User: The target is an HK97-gp10 family putative phage morphogenesis protein from Clostridium, possibly just one domain of it.

Target sequence: MSVEFDFSALTKKVSELENKMKNKITKEALNAGADEVLEVQKKLVPVDTGATQKALNKSKLKTKKGTKKIDIGLNSDVEKEIILRGYYNNYGARGKGGTYWINESFNQSKDAAVKSMAKVIKEELV

Starting minibinder, 66 residues: QSEELKRKFKEALNNSVEEEKPPPPKKDGKEEPFEPNFRFSADALERFFKENPDEIEAIIEFLKEQ

Modelled complex:
């Protein structure tokens, strides 16, 4: 019989606080990494009329299939014509060579994005 | 053990970034939404913390070494 404290309730409260901290840190880290990728995408995307560059965006953190995600690039709310033009510019079409701006933006930004995520986690925990 | 934890944490960070490929053109007559170009996913980090529930102090120690 518990005499003065319910250790089960205290343990649960500590676990809830730890989970909140982990979720906050994960959200902040994902946002920092996503910002790095988006900035490079804006620099590398072909700037024909500027419509594709202006359509590049970072989604809010959302839950899909039970996991939290941030989507970057030509998201599903962008007009389909703009999405298709961006992909055709990347891969090439009708005998024109692709610019590979999507692939190159990933290659240039991945390491910086991971470092930015780690830096945010360090700042929140240290 | 601490080295395995560091490796797992680094892997979780690296796996949080996913490149999405557009689906190939499929069918006449129906347009499907394209996936985003890249996706940052919490899955790897959340799995890491779920599988290592008591390791926050070790992660702090690892990050101080950086």
């Amino acid at each position: 019989m518990s005499v003065e404290f319910d250790f089960s309730a205290l343990t649960k409260k500590v676990s809830e606080l730890e989970n909140k901290m982990k979720n906050k840190i994960t959200k902040e880290a994902l946002n920092a990494g996503a910002d790095e990728v988006l900035e490079v995408q804006k620099k590398l995307v072909p700037v024909d009329t500027g419509a594709t560059q202006k359509a590049l965006n970072k989604s809010k953190l959302k839950t899909k299939k039970g996991t939290k995600k941030i989507d970057i690039g030509l998201n599903s709310d962008v007009e389909k014509e703009i999405i298709l033009r961006g992909y055709y510019n990347n891969y090439g079409a009708r005998g024109k060579g692709g610019t590979y701006w999507i692939n190159e933006s990933f290659n240039q930004s991945k390491d910086a994005a991971v470092k930015s995520m780690a830096k945010v986690i360090k700042e929140e925990l240290v | 053990q601490s080295e395995e934890l560091k490796r797992k944490f680094k892997e979780a960070l690296n796996n949080s970034v996913e490149e999405e490929k557009p689906p190939p053109p499929k069918k006449d007559g129906k347009e499907e939404p394209f996936e985003p170009n890249f996706r940052f996913s919490a899955d790897a980090l959340e799995r890491f913390f779920k599988e290592n529930p008591d390791e926050i102090e070790a992660i702090i120690e690892f990050l101080k070494e950086q």

Where does the binder sit?

Expert: Its short strand pairs with the target strand carrying I70 and I72. Its helices lie against target residues including M117, I121 and L125, and a long loop passes the target's Y87 and Y91. All structures and changes in binding here are computed by prediction, and none is measured.

User: Taking that design as the baseline, what does F9→V + E46→Q do? Binder F9 rests against target I121, and E46 forms a salt bridge with target K68.

Expert: Predicted binding is weaker, and the baseline stays. The variant cannot be placed reliably on the target. A smaller hydrophobic side chain or the missing charge could be responsible.

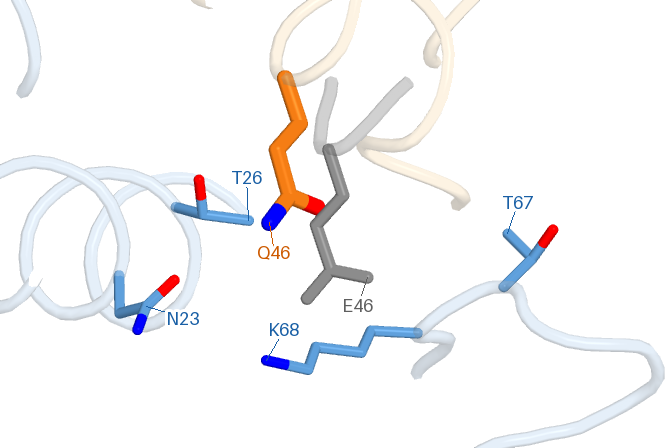
E46→Q near target T26, T67 and K68, with the old side chain gray, the new one orange and target residues blue. Throughout, dashed lines are the polar contacts of just the one model drawn; the text goes by what most predictions agree on, which may be fewer bonds.

User: What about P53→A? That loop proline's backbone hydrogen-bonds to target K22.

Expert: This gives stronger predicted binding and becomes the baseline. A53 only grazes target V14, but nearby contacts shift: binder A42 reaches target T26, L45 reaches I121, and F49 trades K22 for M21. Removing the rigid proline may let the flanking helices settle differently.

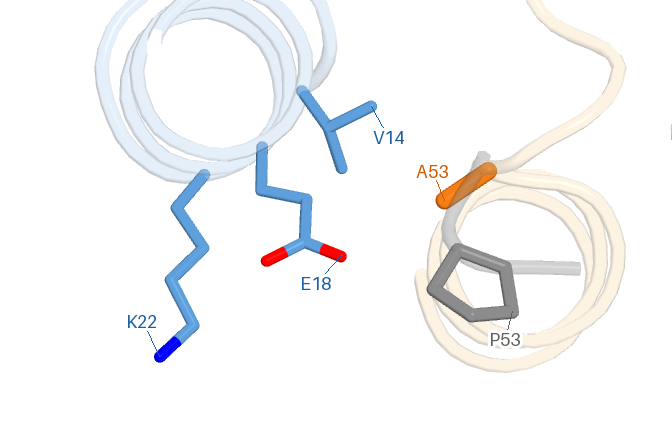
P53→A with target V14, E18 and K22.

User: And K21→P + A42→S? K21 brushes target Y91 and N103. A42 contacts target T26 and pairs with the backbone of K68.

Expert: Predicted binding is stronger, so both carry forward. P21 lies against target I102 and N103, while S42 keeps alanine's contacts and adds a hydrogen bond to the K68 backbone. A stiffer loop and a well-placed hydroxyl could each contribute.

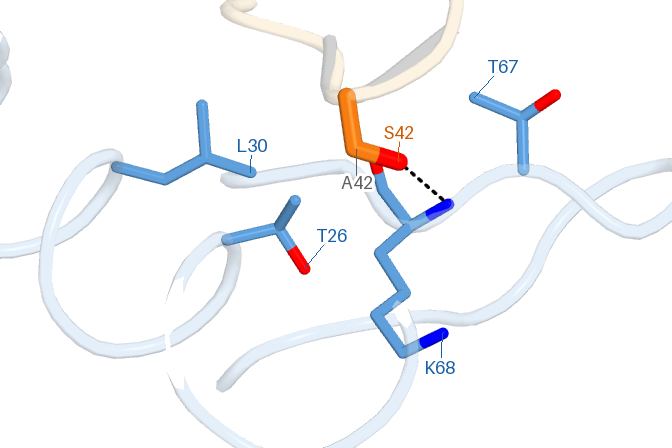
A42→S with target T26, L30, T67 and K68.

User: How does L13→N + R39→M fare? L13 contacts target V114, M117 and A118, and R39 makes a salt bridge with target D71.

Expert: It is predicted to bind far more weakly and is dropped. No dependable binding arrangement emerges. Asparagine brings a polar group to a hydrophobic patch and methionine cannot form the salt bridge, so either may be costly.

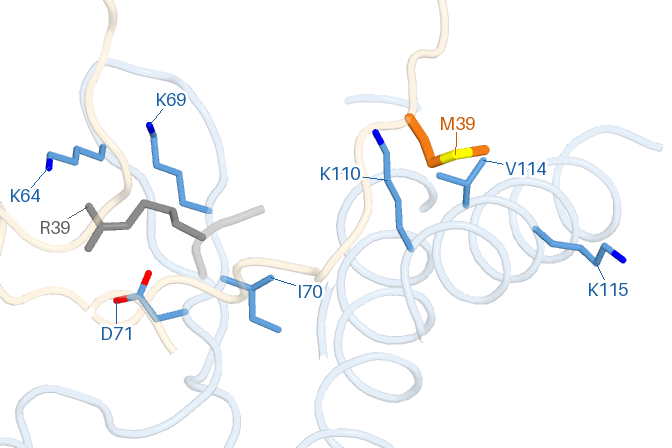
R39→M overlaid on the baseline's pose, with target residues including K64, K69, I70 and D71.

User: Consider P33→Q + S42→Y. P33 has no lasting contact, and S42 touches target T26 and hydrogen-bonds to K68.

Expert: The baseline holds, because predicted binding is weaker. Q33 stays clear of the target. Y42 additionally reaches target N23 and L30 but loses serine's extra hydrogen bond. That bond may be worth more than added bulk, though the glutamine could also matter.

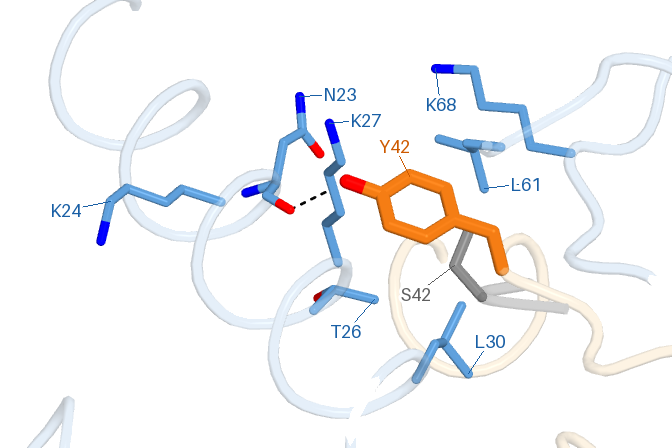
S42→Y with target N23, T26, L30 and K68.

User: What happens with V17→I + K30→E + F38→V + F40→M? V17 touches target F106, and K30 has no regular partner. On the strand, F38 contacts target V37, I72, I102 and F106, and F40 contacts G33, A34, V37 and I72.

Expert: Predicted binding strengthens, and this is the new baseline. I17 adds target K110, while E30 remains unengaged. V38 keeps the backbone pairing and still touches target V37, I102 and F106. M40 extends to target L30 and M117. Valine favors strands and may fit better, but this variant cannot separate the substitutions.

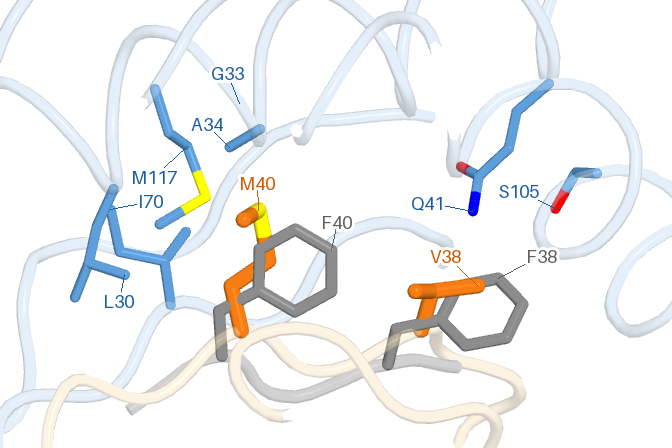
F40→M and F38→V with target L30, G33, A34, Q41 and M117.

User: Now P33→L + F34→Y + L45→F + K64→Y? P33 currently lies against target L84, Y87 and Y88, F34 against Y87 and Y91, L45 against I121, and K64 against V126.

Expert: The variant is set aside, with weaker predicted binding. L33 shifts to target K80 and I83, Y34 loses Y91, and Y64 stays by V126. F45 leaves I121 for target M21, T26, L30 and M117. The loop's reduced contact with the target tyrosines is one possible cause.

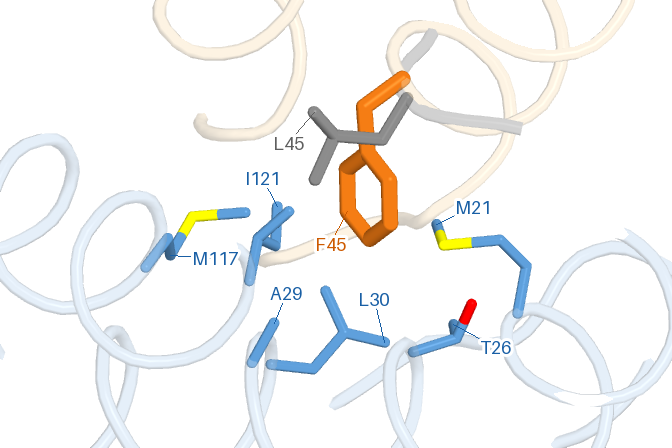
L45→F with target M21, T26, L30, M117 and I121.

User: What of M40→H + L45→I? M40 sits among target L30, G33, A34, I72 and M117, and L45 touches I121.

Expert: Predicted binding weakens, so neither is kept. H40 hydrogen-bonds to the backbone of target L30 and A34 but loses M117, while I45 still touches I121. A polar ring probably suits this hydrophobic pocket poorly, although isoleucine is also less favorable than leucine in a helix.

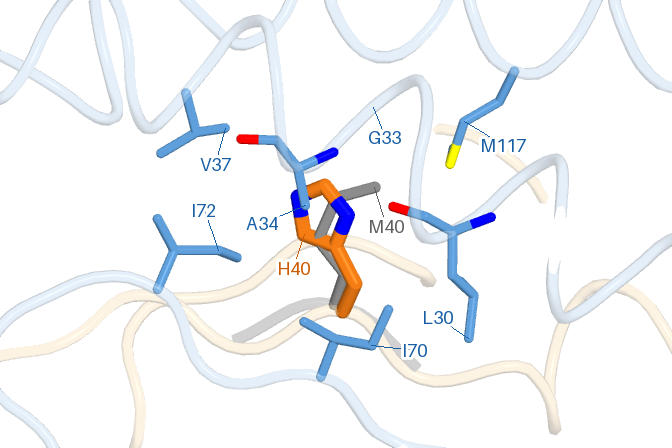
M40→H with target L30, G33, A34, I72 and M117.

User: And L13→A + E18→L + E20→Q + S41→K? L13 contacts target V114, E18 grazes F106, E20 has no consistent contact, and S41 skims L30 and T67 through K69.

Expert: Predicted binding is about the same, and the baseline stays. All the new side chains make only glancing contact: A13 with target V114, L18 with F106, Q20 with D71, and K41 with serine's former neighbors. Position 13 seems to tolerate a small nonpolar residue.

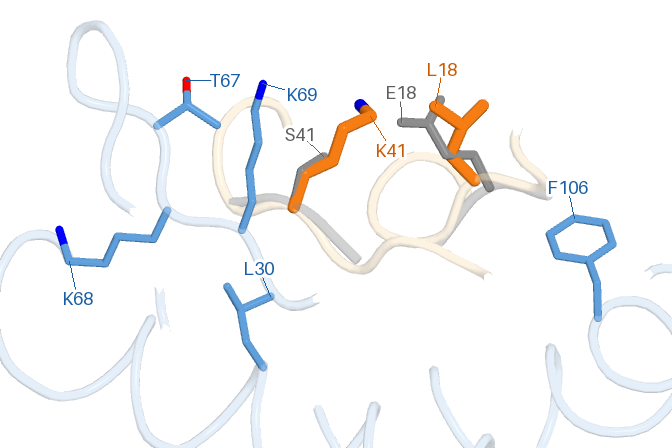
S41→K and E18→L with target T67, K68, K69 and F106.

User: What does P22→A + S41→E do? P22 brushes target Y91, and S41 still has its light contacts around target T67 and K69.

Expert: It leaves predicted binding essentially unchanged and is not adopted. A22 sits closer against Y91, but E41 hardly engages the nearby target lysines. With neither charge making an evident difference, electrostatics at position 41 seems to matter little.

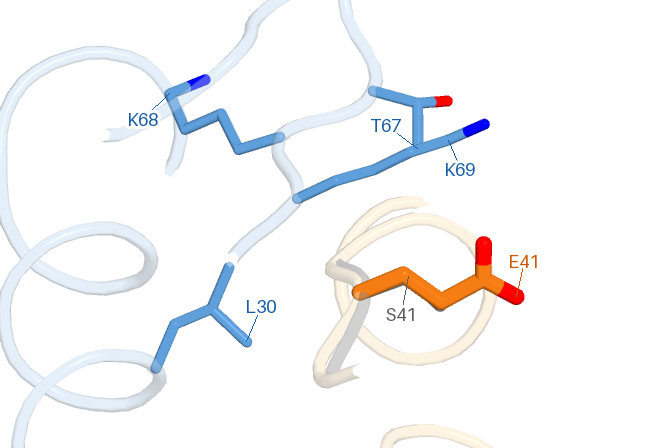
S41→E with target L30, T67, K68 and K69.

User: How about E20→P + S41→I? E20 lacks a stable partner, and S41 only skims the target strand.

Expert: Predicted binding is stronger, and both join the baseline. P20 settles against target I102 and N103, binder P21 gains a backbone hydrogen bond to target Y91, and binder P23 also meets that tyrosine. I41 rests on target T67 and K69. Proline may preshape the loop and isoleucine may steady the strand, though their shares are unknown.

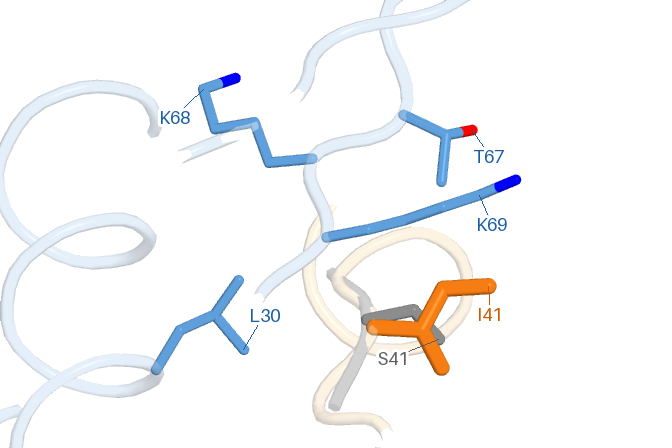
S41→I with target L30, T67, K68 and K69.

User: What about K26→V + F34→V + V38→F + I41→Q? K26 grazes target G92 and A93, F34 contacts Y87 and Y91, V38 contacts V37 and F106, and I41 contacts T67 and K69.

Expert: Far weaker binding is predicted, so the baseline stands. V26 loses touch with the target, and V34 and Q41 keep only faint contacts. F38 additionally reaches target I72, I102 and S105, while the binder loop loses contacts with target Y88, Y91 and N103. Several of these changes could contribute.

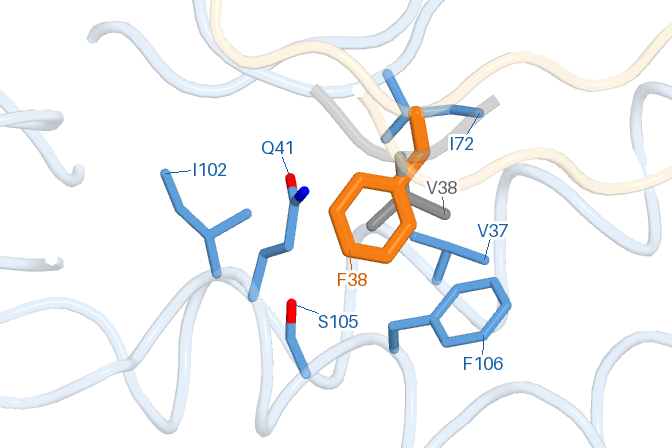
V38→F with target V37, I72, I102, S105 and F106.

User: And V38→F alone, replacing that valine against target V37 and F106?

Expert: Predicted binding is again far weaker, and valine stays. F38 makes the same added contacts, yet binder P20 loses target N103, P21 loses its hydrogen bond to Y91, and P33 loses Y88. The ring apparently fits at the loop's expense. This substitution is enough to account for the previous result, and suggests that F38→V helped earlier.

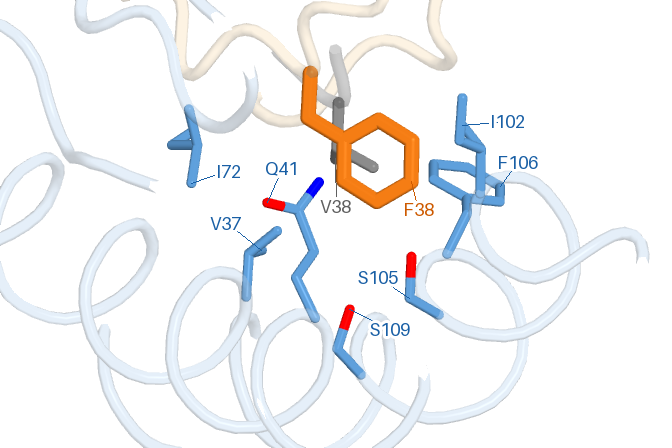
V38→F with target V37, Q41, I72, I102, S105 and F106.

User: Consider L13→D + P23→L + F34→V + K64→F. L13 touches target V114 and M117, P23 touches Y91, F34 touches Y87 and Y91, and K64 touches V126.

Expert: This variant is discarded, as predicted binding is much weaker and its placement is too uncertain to read contacts. Like asparagine, aspartate at 13 may be unwelcome beside a hydrophobic patch that tolerates alanine. Neither is tested alone, however.

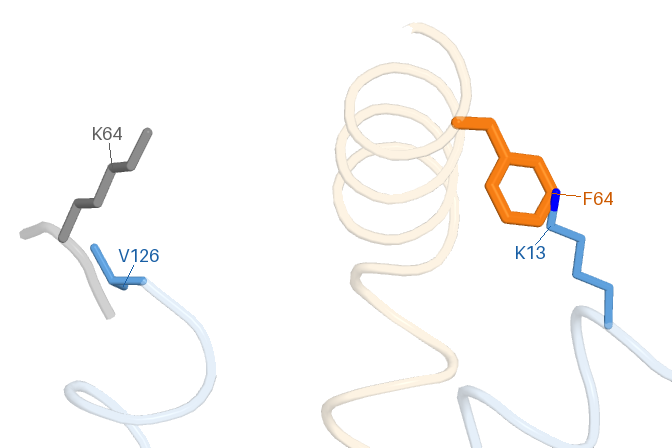
K64→F overlaid on the baseline's pose, with target K13 and V126.

User: What does V38→F + M40→F give? V38 contacts target V37 and F106, and M40 contacts L30, G33, A34 and M117.

Expert: Predicted binding is weaker, though by less than with V38→F alone, and the baseline remains. F38 adds target Q41, and F40 adds V37, I72 and A113. Binder P20 again loses target N103, and P33 loses Y87 and Y88, consistent with bulk at 38 disturbing the loop.

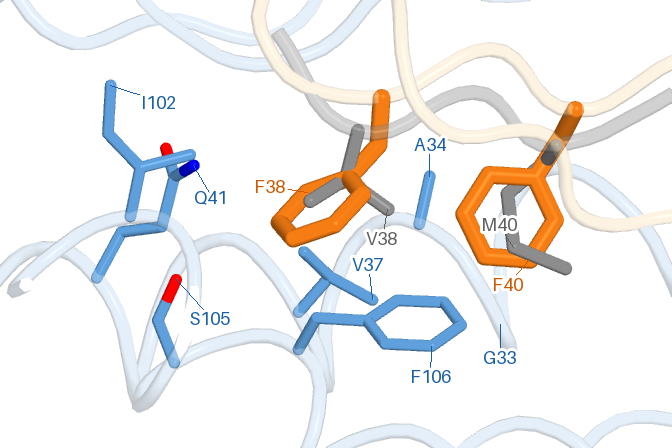
M40→F and V38→F with target A34, V37, Q41 and F106.

User: And P33→V + M40→F? P33 lies against target L84, Y87 and Y88, and M40 is in the pocket by target L30 and M117.

Expert: There is no appreciable change in predicted binding, so the baseline is retained. V33 keeps target L84 and Y87, and F40 again adds V37, I72 and A113. This pocket appears to accept either large nonpolar side chain.

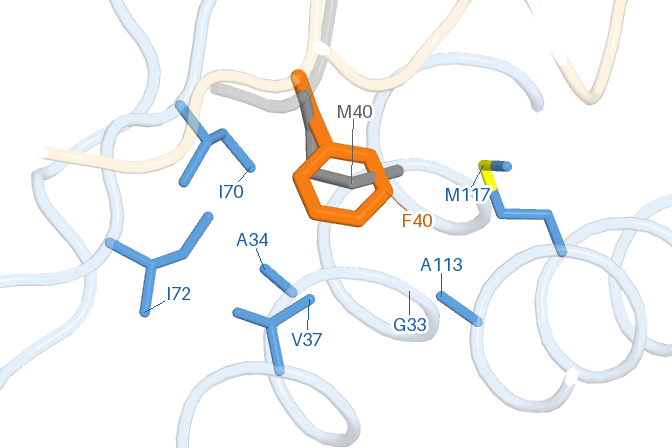
M40→F with target G33, A34, V37, I72, A113 and M117.

User: Which design comes out best overall?

Expert: The current baseline, which carries V17→I + E20→P + K21→P + K30→E + F38→V + F40→M + S41→I + A42→S + P53→A. Its predicted binding is far stronger than the starting design's, with a confidently modelled interface, though real binding is unknown.

Final sequence: QSEELKRKFKEALNNSIEEPPPPPPKKDGEEEPFEPNVRMISDALERFFKENADEIEAIIEFLKEQ

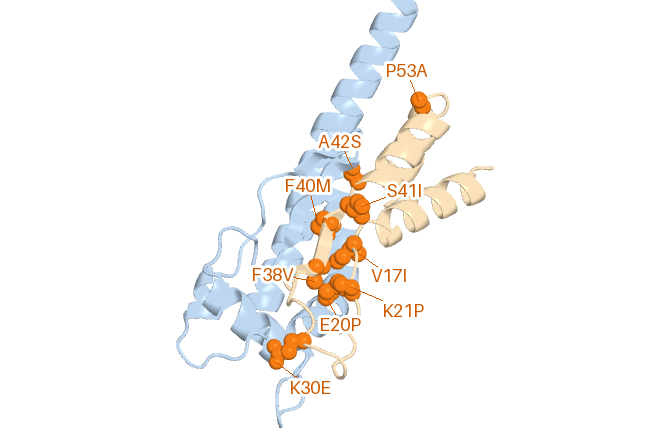
The final complex, with the target pale blue, the binder pale orange and side chains that differ from the start as orange spheres.

User: So what does this target want from a binder?

Expert: The predictions favor a strand whose positions 38, 40 and 42 pair with the backbone of target I72, I70 and K68. They favor compact valine at 38, methionine or phenylalanine at 40, isoleucine at 41 and serine at 42. In the binder loop, they favor prolines at 20 and 21, with P33 and F34 against the target tyrosines around Y87. Binder F9, L13, L45 and L63 cover the hydrophobic stretch from target V114 to L125, R39 and E46 pair with target D71 and K68, and alanine is preferred to proline at 53.

The clearest thing to avoid is phenylalanine at 38, despite its extra contacts. Combined substitutions also argue, less firmly, against polar residues at 13 or 40, tyrosine at 42, replacing L45, and removing either salt bridge.